# A minibinder against an inositol monophosphatase family protein

A loop tryptophan beside a stretch of largely nonpolar strands was the landmark of this site. The target was an inositol monophosphatase family protein from Actinomycetes, and the binder had 63 residues, with two helices joined by an acidic loop. Every structure and every effect on binding described here was computed rather than measured.

Target sequence: MTLTDDAALAARLVRDAGTLAARMRADGVETATKSSISDVVTAADHAAERLVVDGLSLERPEDGVLGEEGAARQGTSGRTWVIDPVDGTYNFVAGLDWWCSAIALTDGDRLVLGAVHHPATGRTFVGGPDLPTTVDGTPLQPL

Starting binder: KKKLLIKGLKRFFKKVLEYLNAIDNNDDDDDDFDEDDFGSSEEVKEFAKILFKFFERILKKLQ

The predicted pose of the binder on its target:
């Protein structure tokens, strides 16, 4: 598996996780009472995490996984995917736009890449020490 | 080493925030909107805290 393949996988996983969580919040808010809003957040968080974990199990069975909700898998490769599919749960619960799905891939003590999907803007970012930082696959303009 | 990981991850998150802050403050030609109806610098600052919290979790994993 190449670095480009890892970047494409990370981008897809954060996009799919963020999209799923955003959809579940939108659907759940329409039917939720105040007391059930935390259940919607918990369900979206768990579903998004499961989506990422299942994708990694299929595409990278040798890699480790470390999730916030207790997903943990020791891999055999020395690589670990650190995942936070709903990062910013306070804003997510509040119905605000400033939350994201986030993934990082480490190899031992090294960062391989990071990826972020921001559902409100639809933007997916990937970058790393050996990767140009991109938005939706396009390198970022000099700032 | 962890110093190289910290530097690389901080650089990545900084670029993400700069991109999102630029589009948040962009003056579009859309007649329906005032700049007050789009995210403020306070909302981008809260988003920055979220990204750096994830960064801190990665650091703890690697200690």
């Amino acid at each position: 598996m190449t670095l480009t393949d890892d970047a494409a996988l990370a981008a897809r996983l954060v996009r799919d996780a963020g999209t799923l969580a955003a959809r579940m919040r939108a659907d759940g808010v329409e039917t939720a009472t105040k007391s059930s809003i935390s259940d919607v957040v918990t369900a979206a968080d768990h579903a998004a995490e499961r989506l990422v974990v299942d994708g990694l199990s299929l595409e990278r069975p040798e890699d480790g996984v470390l999730g916030e909700e207790g997903a943990a898998r020791q891999g055999t490769s020395g690589r670990t995917w650190v995942i936070d599919p709903v990062d910013g749960t306070y804003n997510f619960v509040a119905g605000l736009d400033w939350w994201c799905s986030a993934i990082a891939l480490t190899d031992g003590d090294r960062l391989v890449l990071g990826a972020v999907h921001h559902p409100a803007t639809g933007r997916t970012f990937v970058g790393g020490p050996d990767l140009p930082t991109t938005v939706d696959g396009t390198p970022l303009q000099p700032l | 080493k962890k110093k190289l990981l910290i530097k690389g991850l901080k650089r990545f998150f900084k670029k993400v925030l700069e991109y999102l802050n630029a589009i948040d403050n962009n003056d579009d030609d859309d007649d329906d909107f005032d700049e007050d109806d789009f995210g403020s610098s306070e909302e981008v600052k809260e988003f920055a805290k979220i990204l750096f919290k994830f960064f801190e979790r990665i650091l703890k994993k690697l200690q």

The tryptophan, target W98, was surrounded by binder L20 from helix 1 and E43, V44 and F47 from helix 2. Both helices also lay against the target's strands. All mutations below were in the binder.

## The two helices against the strands

With K61L, the binder was predicted to bind the target less strongly than the starting design. K61, near the end of helix 2, had rested against target L66 and T80. The variant could not be placed reliably, so its contacts were unknown. Lysine's long, flexible chain and charged tip may have suited this edge better than branched leucine. K61 stayed.

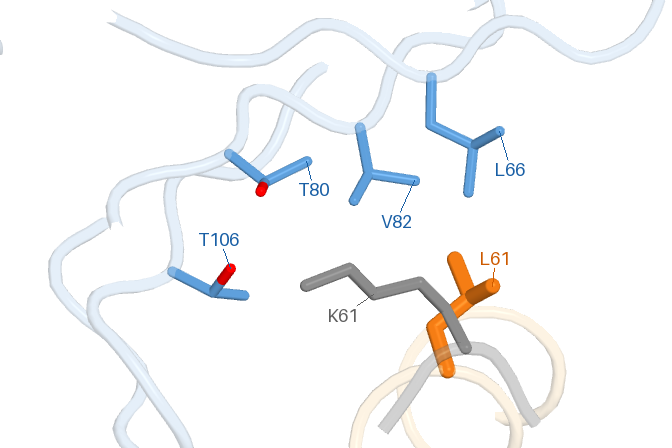
K61L, with the old side chain in gray, the new one in orange, and target L66, T80, V82 and T106 in blue. Here and below, any dashes link polar atoms that lie close in one sampled model; the text counts only contacts that most of the models share.

When K15P + V16I + F47L + F54W was made, predicted binding went down. Binder K15 and V16 had touched target T133 and F125 respectively, F47 had covered target W98, W99 and C100, and F54 had met target V82, D84, A102, I103 and A104. No dependable arrangement emerged. Proline can disrupt a helix and tryptophan might have crowded the strands, but neither was isolated in this rejected candidate.

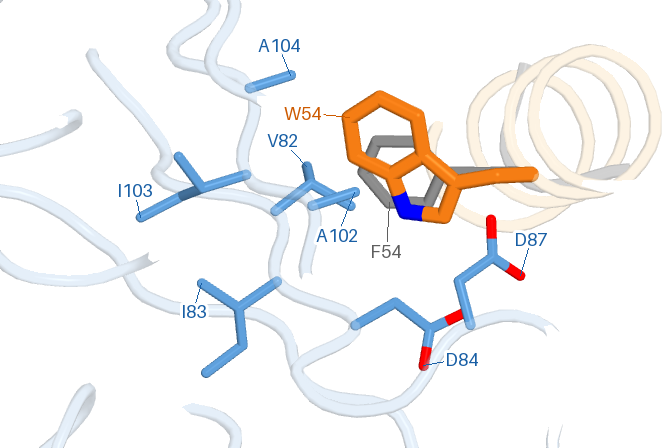
F54W among target V82, D84, A102, I103 and A104.

For the E18I variant, the modelled affinity declined. E18 on helix 1 had only grazed target L143, and the position of the isoleucine remained uncertain. The contacts did not explain this loss, and the glutamate was retained.

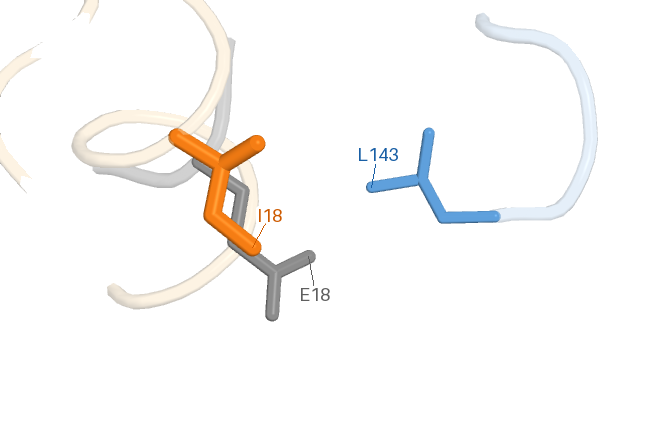
E18I beside target L143.

There was reason to expect that L5K + E18S + R57A + K61L made binding weaker, and it was dropped. Binder L5 had leaned on target R110 and L111. Binder R57 had formed salt bridges with target E68 and D84 and a hydrogen bond to the I83 backbone, which alanine's side chain could not supply. Losing these was a plausible cost, but the new geometry was unresolved, and K61L had already fared worse alone.

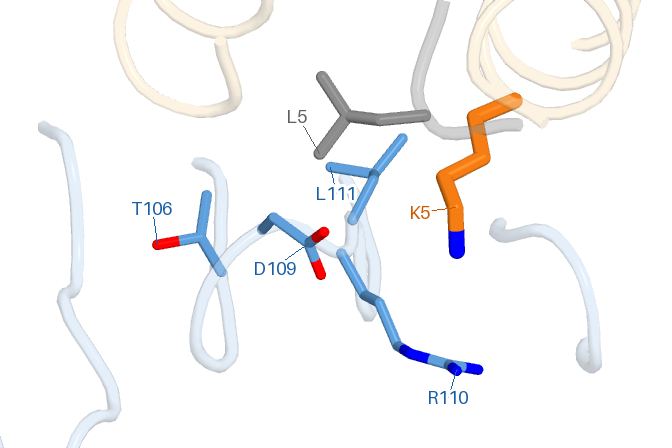
L5K near target T106, D109, R110 and L111.

## The middle of helix 1

F12L, compared with the best design so far, produced looser predicted binding. Binder F12 had nestled among target G114, A115, V116, F125, V126, G127 and T133. Glycines leave a strand's backbone exposed, offering a surface that a flat ring can cover. Leucine probably covered it less well despite being hydrophobic, although no trustworthy structure confirmed this. F12 was kept.

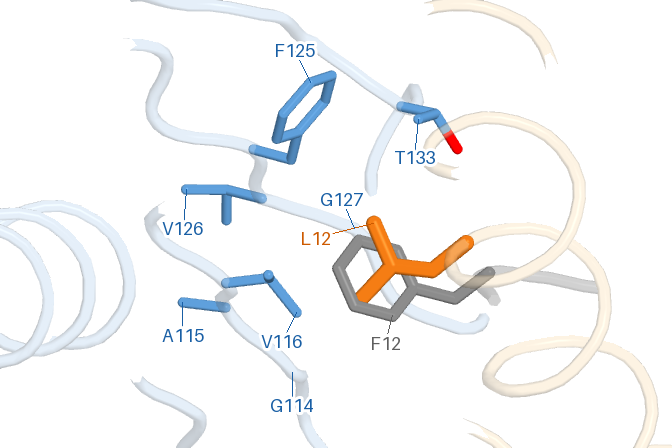
F12L against target G114, A115, V116, F125, V126, G127 and T133.

The computed outcome of F12P was a loss of binding. The ring was removed from the same patch, and the binder had no convincing placement. Proline also lacks the backbone hydrogen needed for helical hydrogen bonding, so it may have disturbed the helix as well as the packing. The starting design remained the best so far.

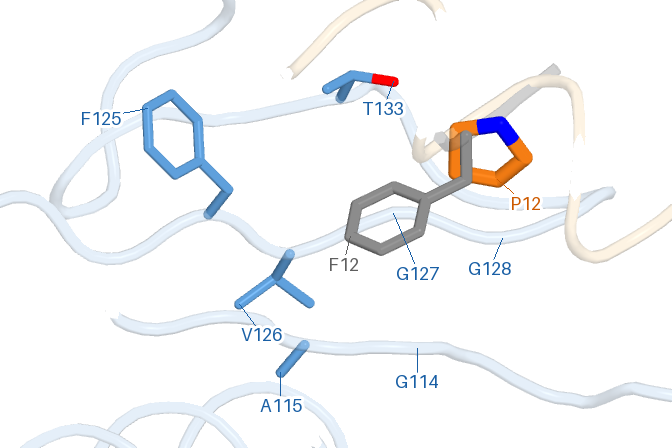
F12P with target G114, A115, F125, G127 and T133.

## The margins of the contact surface

With V16Y + E18F + I50L + L51I, the binder was expected to hold the target less strongly. On helix 1, V16 had met target F125, while E18 lay at the fringe. On helix 2, I50 had contacted target D87 and G88, and L51 had brushed target D87, C100 and V116. Added bulk or altered branching may have spoiled the fit, but without a reliable model the cause stayed open. None was adopted.

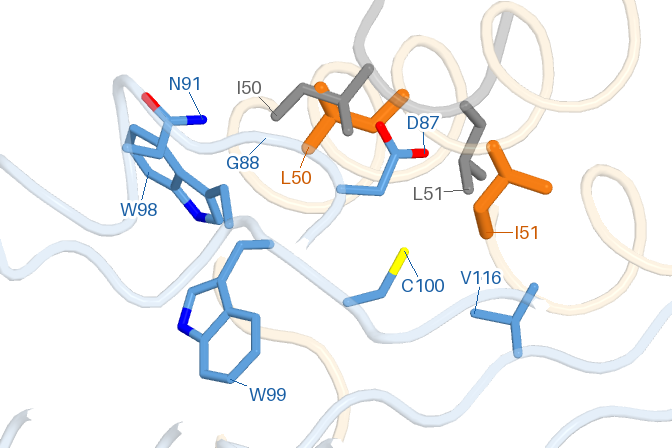
I50L + L51I near target D87, G88, W98, C100 and V116.

When G8D was made, predicted binding went up, and this candidate became the best design so far. G8 on helix 1 had scarcely reached target L111, whereas aspartate settled against it. Nearby, binder K2 gained a salt bridge with target D109, L5 reached target T106, and L9 reached target A104. Binder Y19, I50 and F54 lost their packing against target R123, D87 and V82 respectively. Replacing flexible glycine may have steadied the helix while adding contact surface; whether the negative charge mattered was unclear.

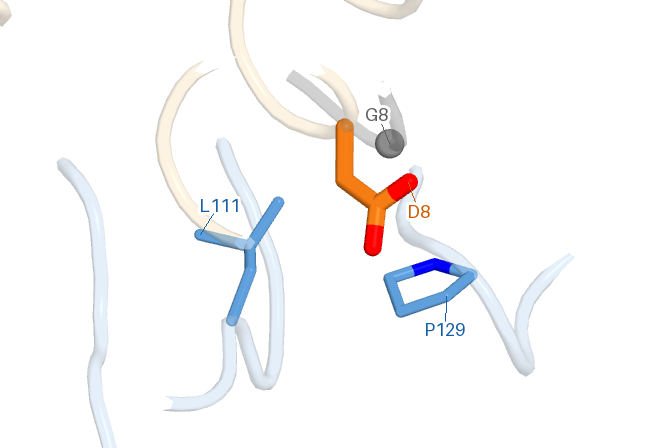
G8D beside target L111 and P129.

For the L5T + L17I + L51R + L62I variant, computed affinity declined sharply. Binder L5 had lain against target T106, D109, R110 and L111, L51 against target D87, and L62 against target L66, T80 and T106. L17 had no lasting partner. Threonine and isoleucine branch close to the backbone and suit helices less well than leucine, which may have contributed. The variant could not be positioned with confidence and was discarded.

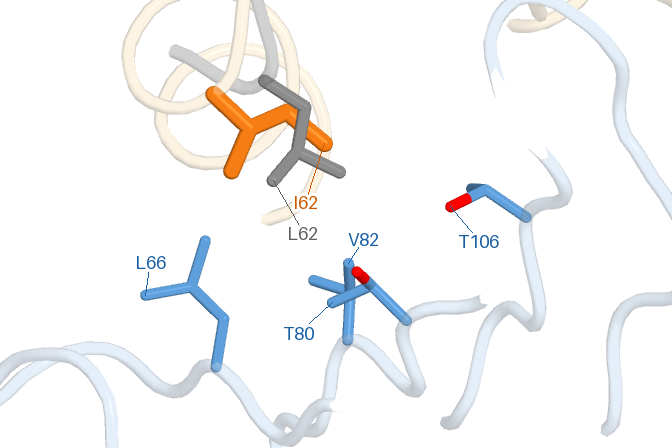
L62I, laid onto the earlier design's pose, with target L66, T80, V82 and T106.

There was reason to expect that K1S + K15N + F55A + I58V made binding much stronger, and all four mutations joined G8D in the best design so far. Binder S1, like the lysine before it, only skimmed target D109. N15 kept the contact with target T133 and added a hydrogen bond, a natural pairing of amide and hydroxyl. V58 touched target V82 and A104, where I58 had touched L66 and V82.

In the G8D design, binder F55 had contacted target V82, D84, A102, I103 and A104. A55 made no steady contact, and binder F54 covered that patch, so removing one ring may have relieved competition between neighbors. Binder D8 also gained target P129 and I50 regained D87, while K2's salt bridge gave way to simple packing, and V16 and L51 lost packing against target V116 and D87 respectively. No single mutation could be credited.

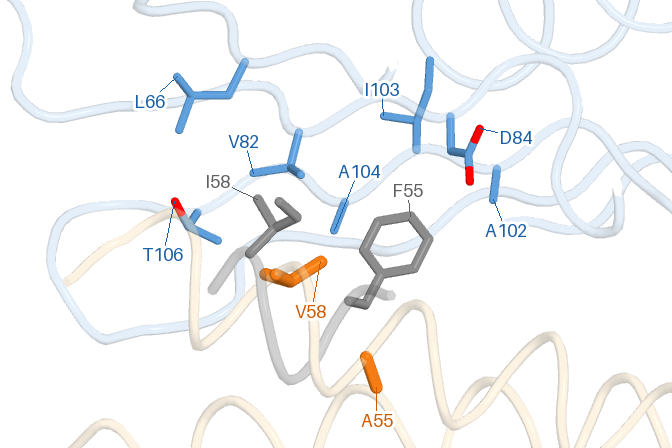
I58V + F55A with target L66, V82, D84, A102, I103, A104 and T106.

## The binder's ends and the target's D109 loop

S1K + F12S + E43Y + L62S, set against the best design so far, produced far looser predicted binding and was rejected. Binder S1 had hardly been engaged, but E43 had hydrogen-bonded to target W98, and L62 had rested on target T80 and T106. The new contacts could not be established. Exchanging the F12 ring for small, polar serine was a likely contributor, given the earlier single mutations there.

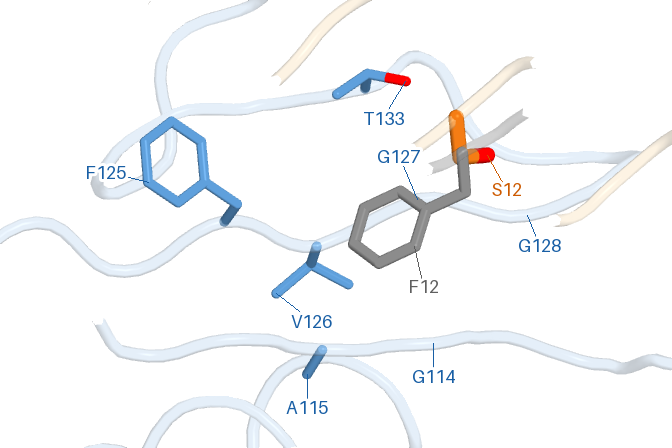
F12S facing target G114, A115, F125, G127 and T133.

The modelled outcome of K2L was no real change in binding, so K2 stayed. Leucine lay against target D109 as lysine had, suggesting that a positive charge was dispensable at the start of helix 1. Binder S1 gained a backbone hydrogen bond to target D109, and I23 and K61 reached target T121 and V82 respectively. Meanwhile, binder V58 lost target A104, and L62 lost target T80.

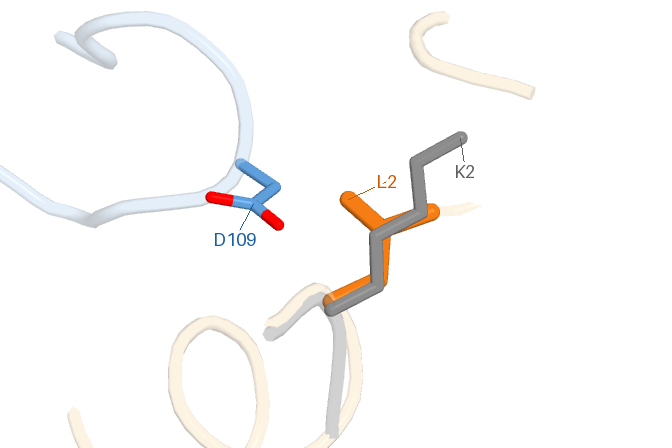
K2L next to target D109.

## The aromatic contacts

With L9V + Y19F + E43L + F54M, the binder was predicted to bind far less strongly. Shorter V9 kept target L111 but lost A104. F19 preserved the packing against target R123, F125, V135 and L140 but, lacking a hydroxyl, lost the hydrogen bond to R123. Likewise, L43 touched target W98 without hydrogen-bonding to it. M54 retained target V82, A102 and I103 but lost D84 and A104. These losses may have added up, and the candidate was set aside.

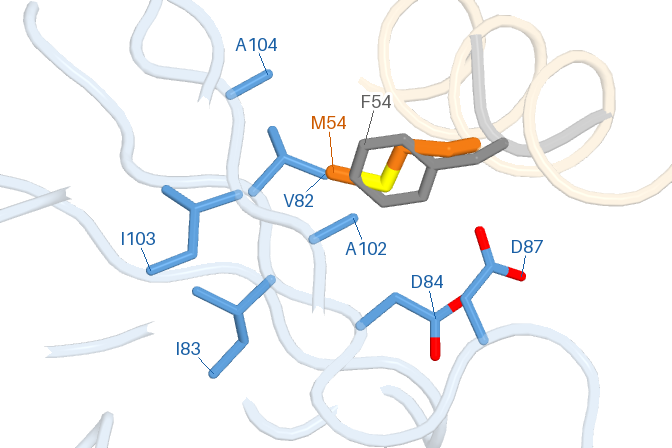
F54M among target V82, D84, A102, I103 and A104.

When V16L + F38Y + F54E + L62I was made, expected binding went down steeply. Binder F38, in the connecting loop, had met target W98, H118 and T121, while V16 and L62 had touched the strands. F54E put a negative charge where a ring had lain beside nonpolar side chains and target D84. Repulsion and charge burial were plausible costs, though the mutations came together and yielded no clear structure. None was carried forward.

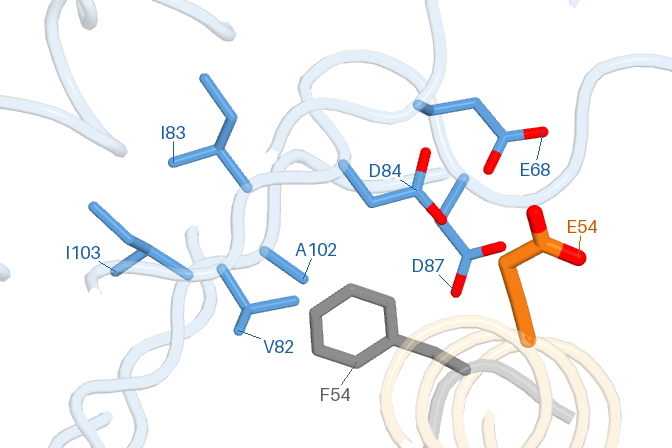
F54E near target E68, V82, D84, D87, A102 and I103.

## The rim and the outward-facing surface

For the L5Y + E18D + I23L + E46D variant, predicted affinity declined, leaving the best design so far unchanged. Binder Y5 kept target D109, R110 and L111 but lost T106. D18 lost the faint contact with target L143, and L23 still only grazed target T121. Binder D46 gained a hydrogen bond to target N91, and K61 reached target V82, yet these gains did not compensate. A poorer fit of tyrosine was one possible cause.

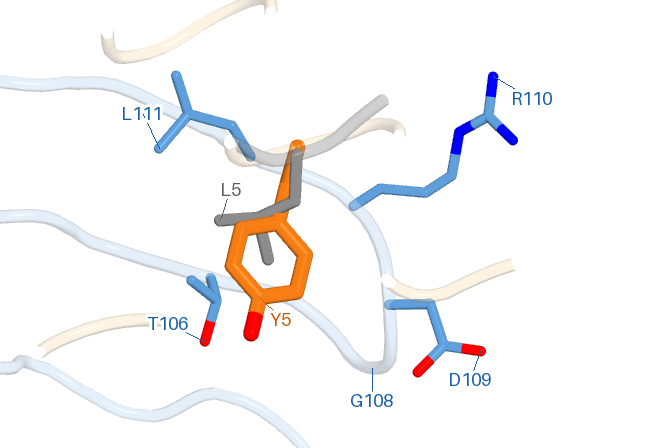
L5Y with target T106, G108, D109, R110 and L111.

There was reason to expect that K45E made binding neither stronger nor weaker. Neither side chain at this helix 2 position made lasting contact with the target, which probably explained why reversing the charge was tolerated. K45 was retained.

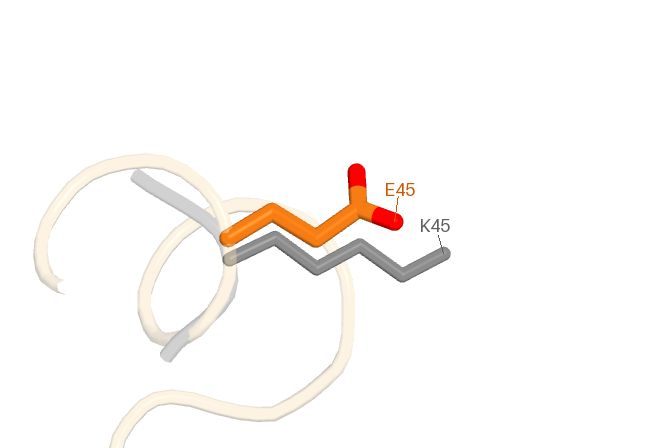
K45E, with no target residue close enough to be drawn.

## What the predictions favored at this site

The best design overall carried K1S + G8D + K15N + F55A + I58V. It was predicted to bind far better than the start, with a confidently modelled interface.

Final binder: SKKLLIKDLKRFFKNVLEYLNAIDNNDDDDDDFDEDDFGSSEEVKEFAKILFKFAERVLKKLQ

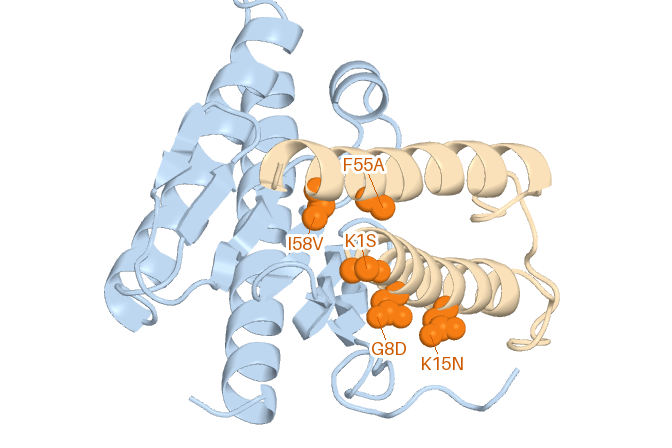
The whole final complex, with the target in pale blue, the binder in pale orange, and side chains that differ from the start as orange spheres.

The predictions favored phenylalanines lying against the target's strands: binder F12 near target G114 and G127, and binder F54 near target A102 and A104. Single mutations supported F12, whereas F54 was only changed alongside other residues. Aliphatic binder L5, L9, V58 and L62 extended this surface, and L20, F38, V44 and F47 gathered around target W98.

At the margins, the favored design used polar side chains with matching partners. Binder N15, Y19 and E43 hydrogen-bonded to target T133, R123 and W98 respectively, and binder R57 paired with acidic target E68, D84 and D87. Aspartate was preferred to glycine at binder position 8, and smaller residues at 55 and 58 were favored as part of a group.

The predictions argued against losing the F12 ring, and against making binder E18 or K61 hydrophobic. With less certainty, they also disfavored proline within helix 1, an acid at position 54, replacing L5, and removing the polar groups of Y19, E43 or R57.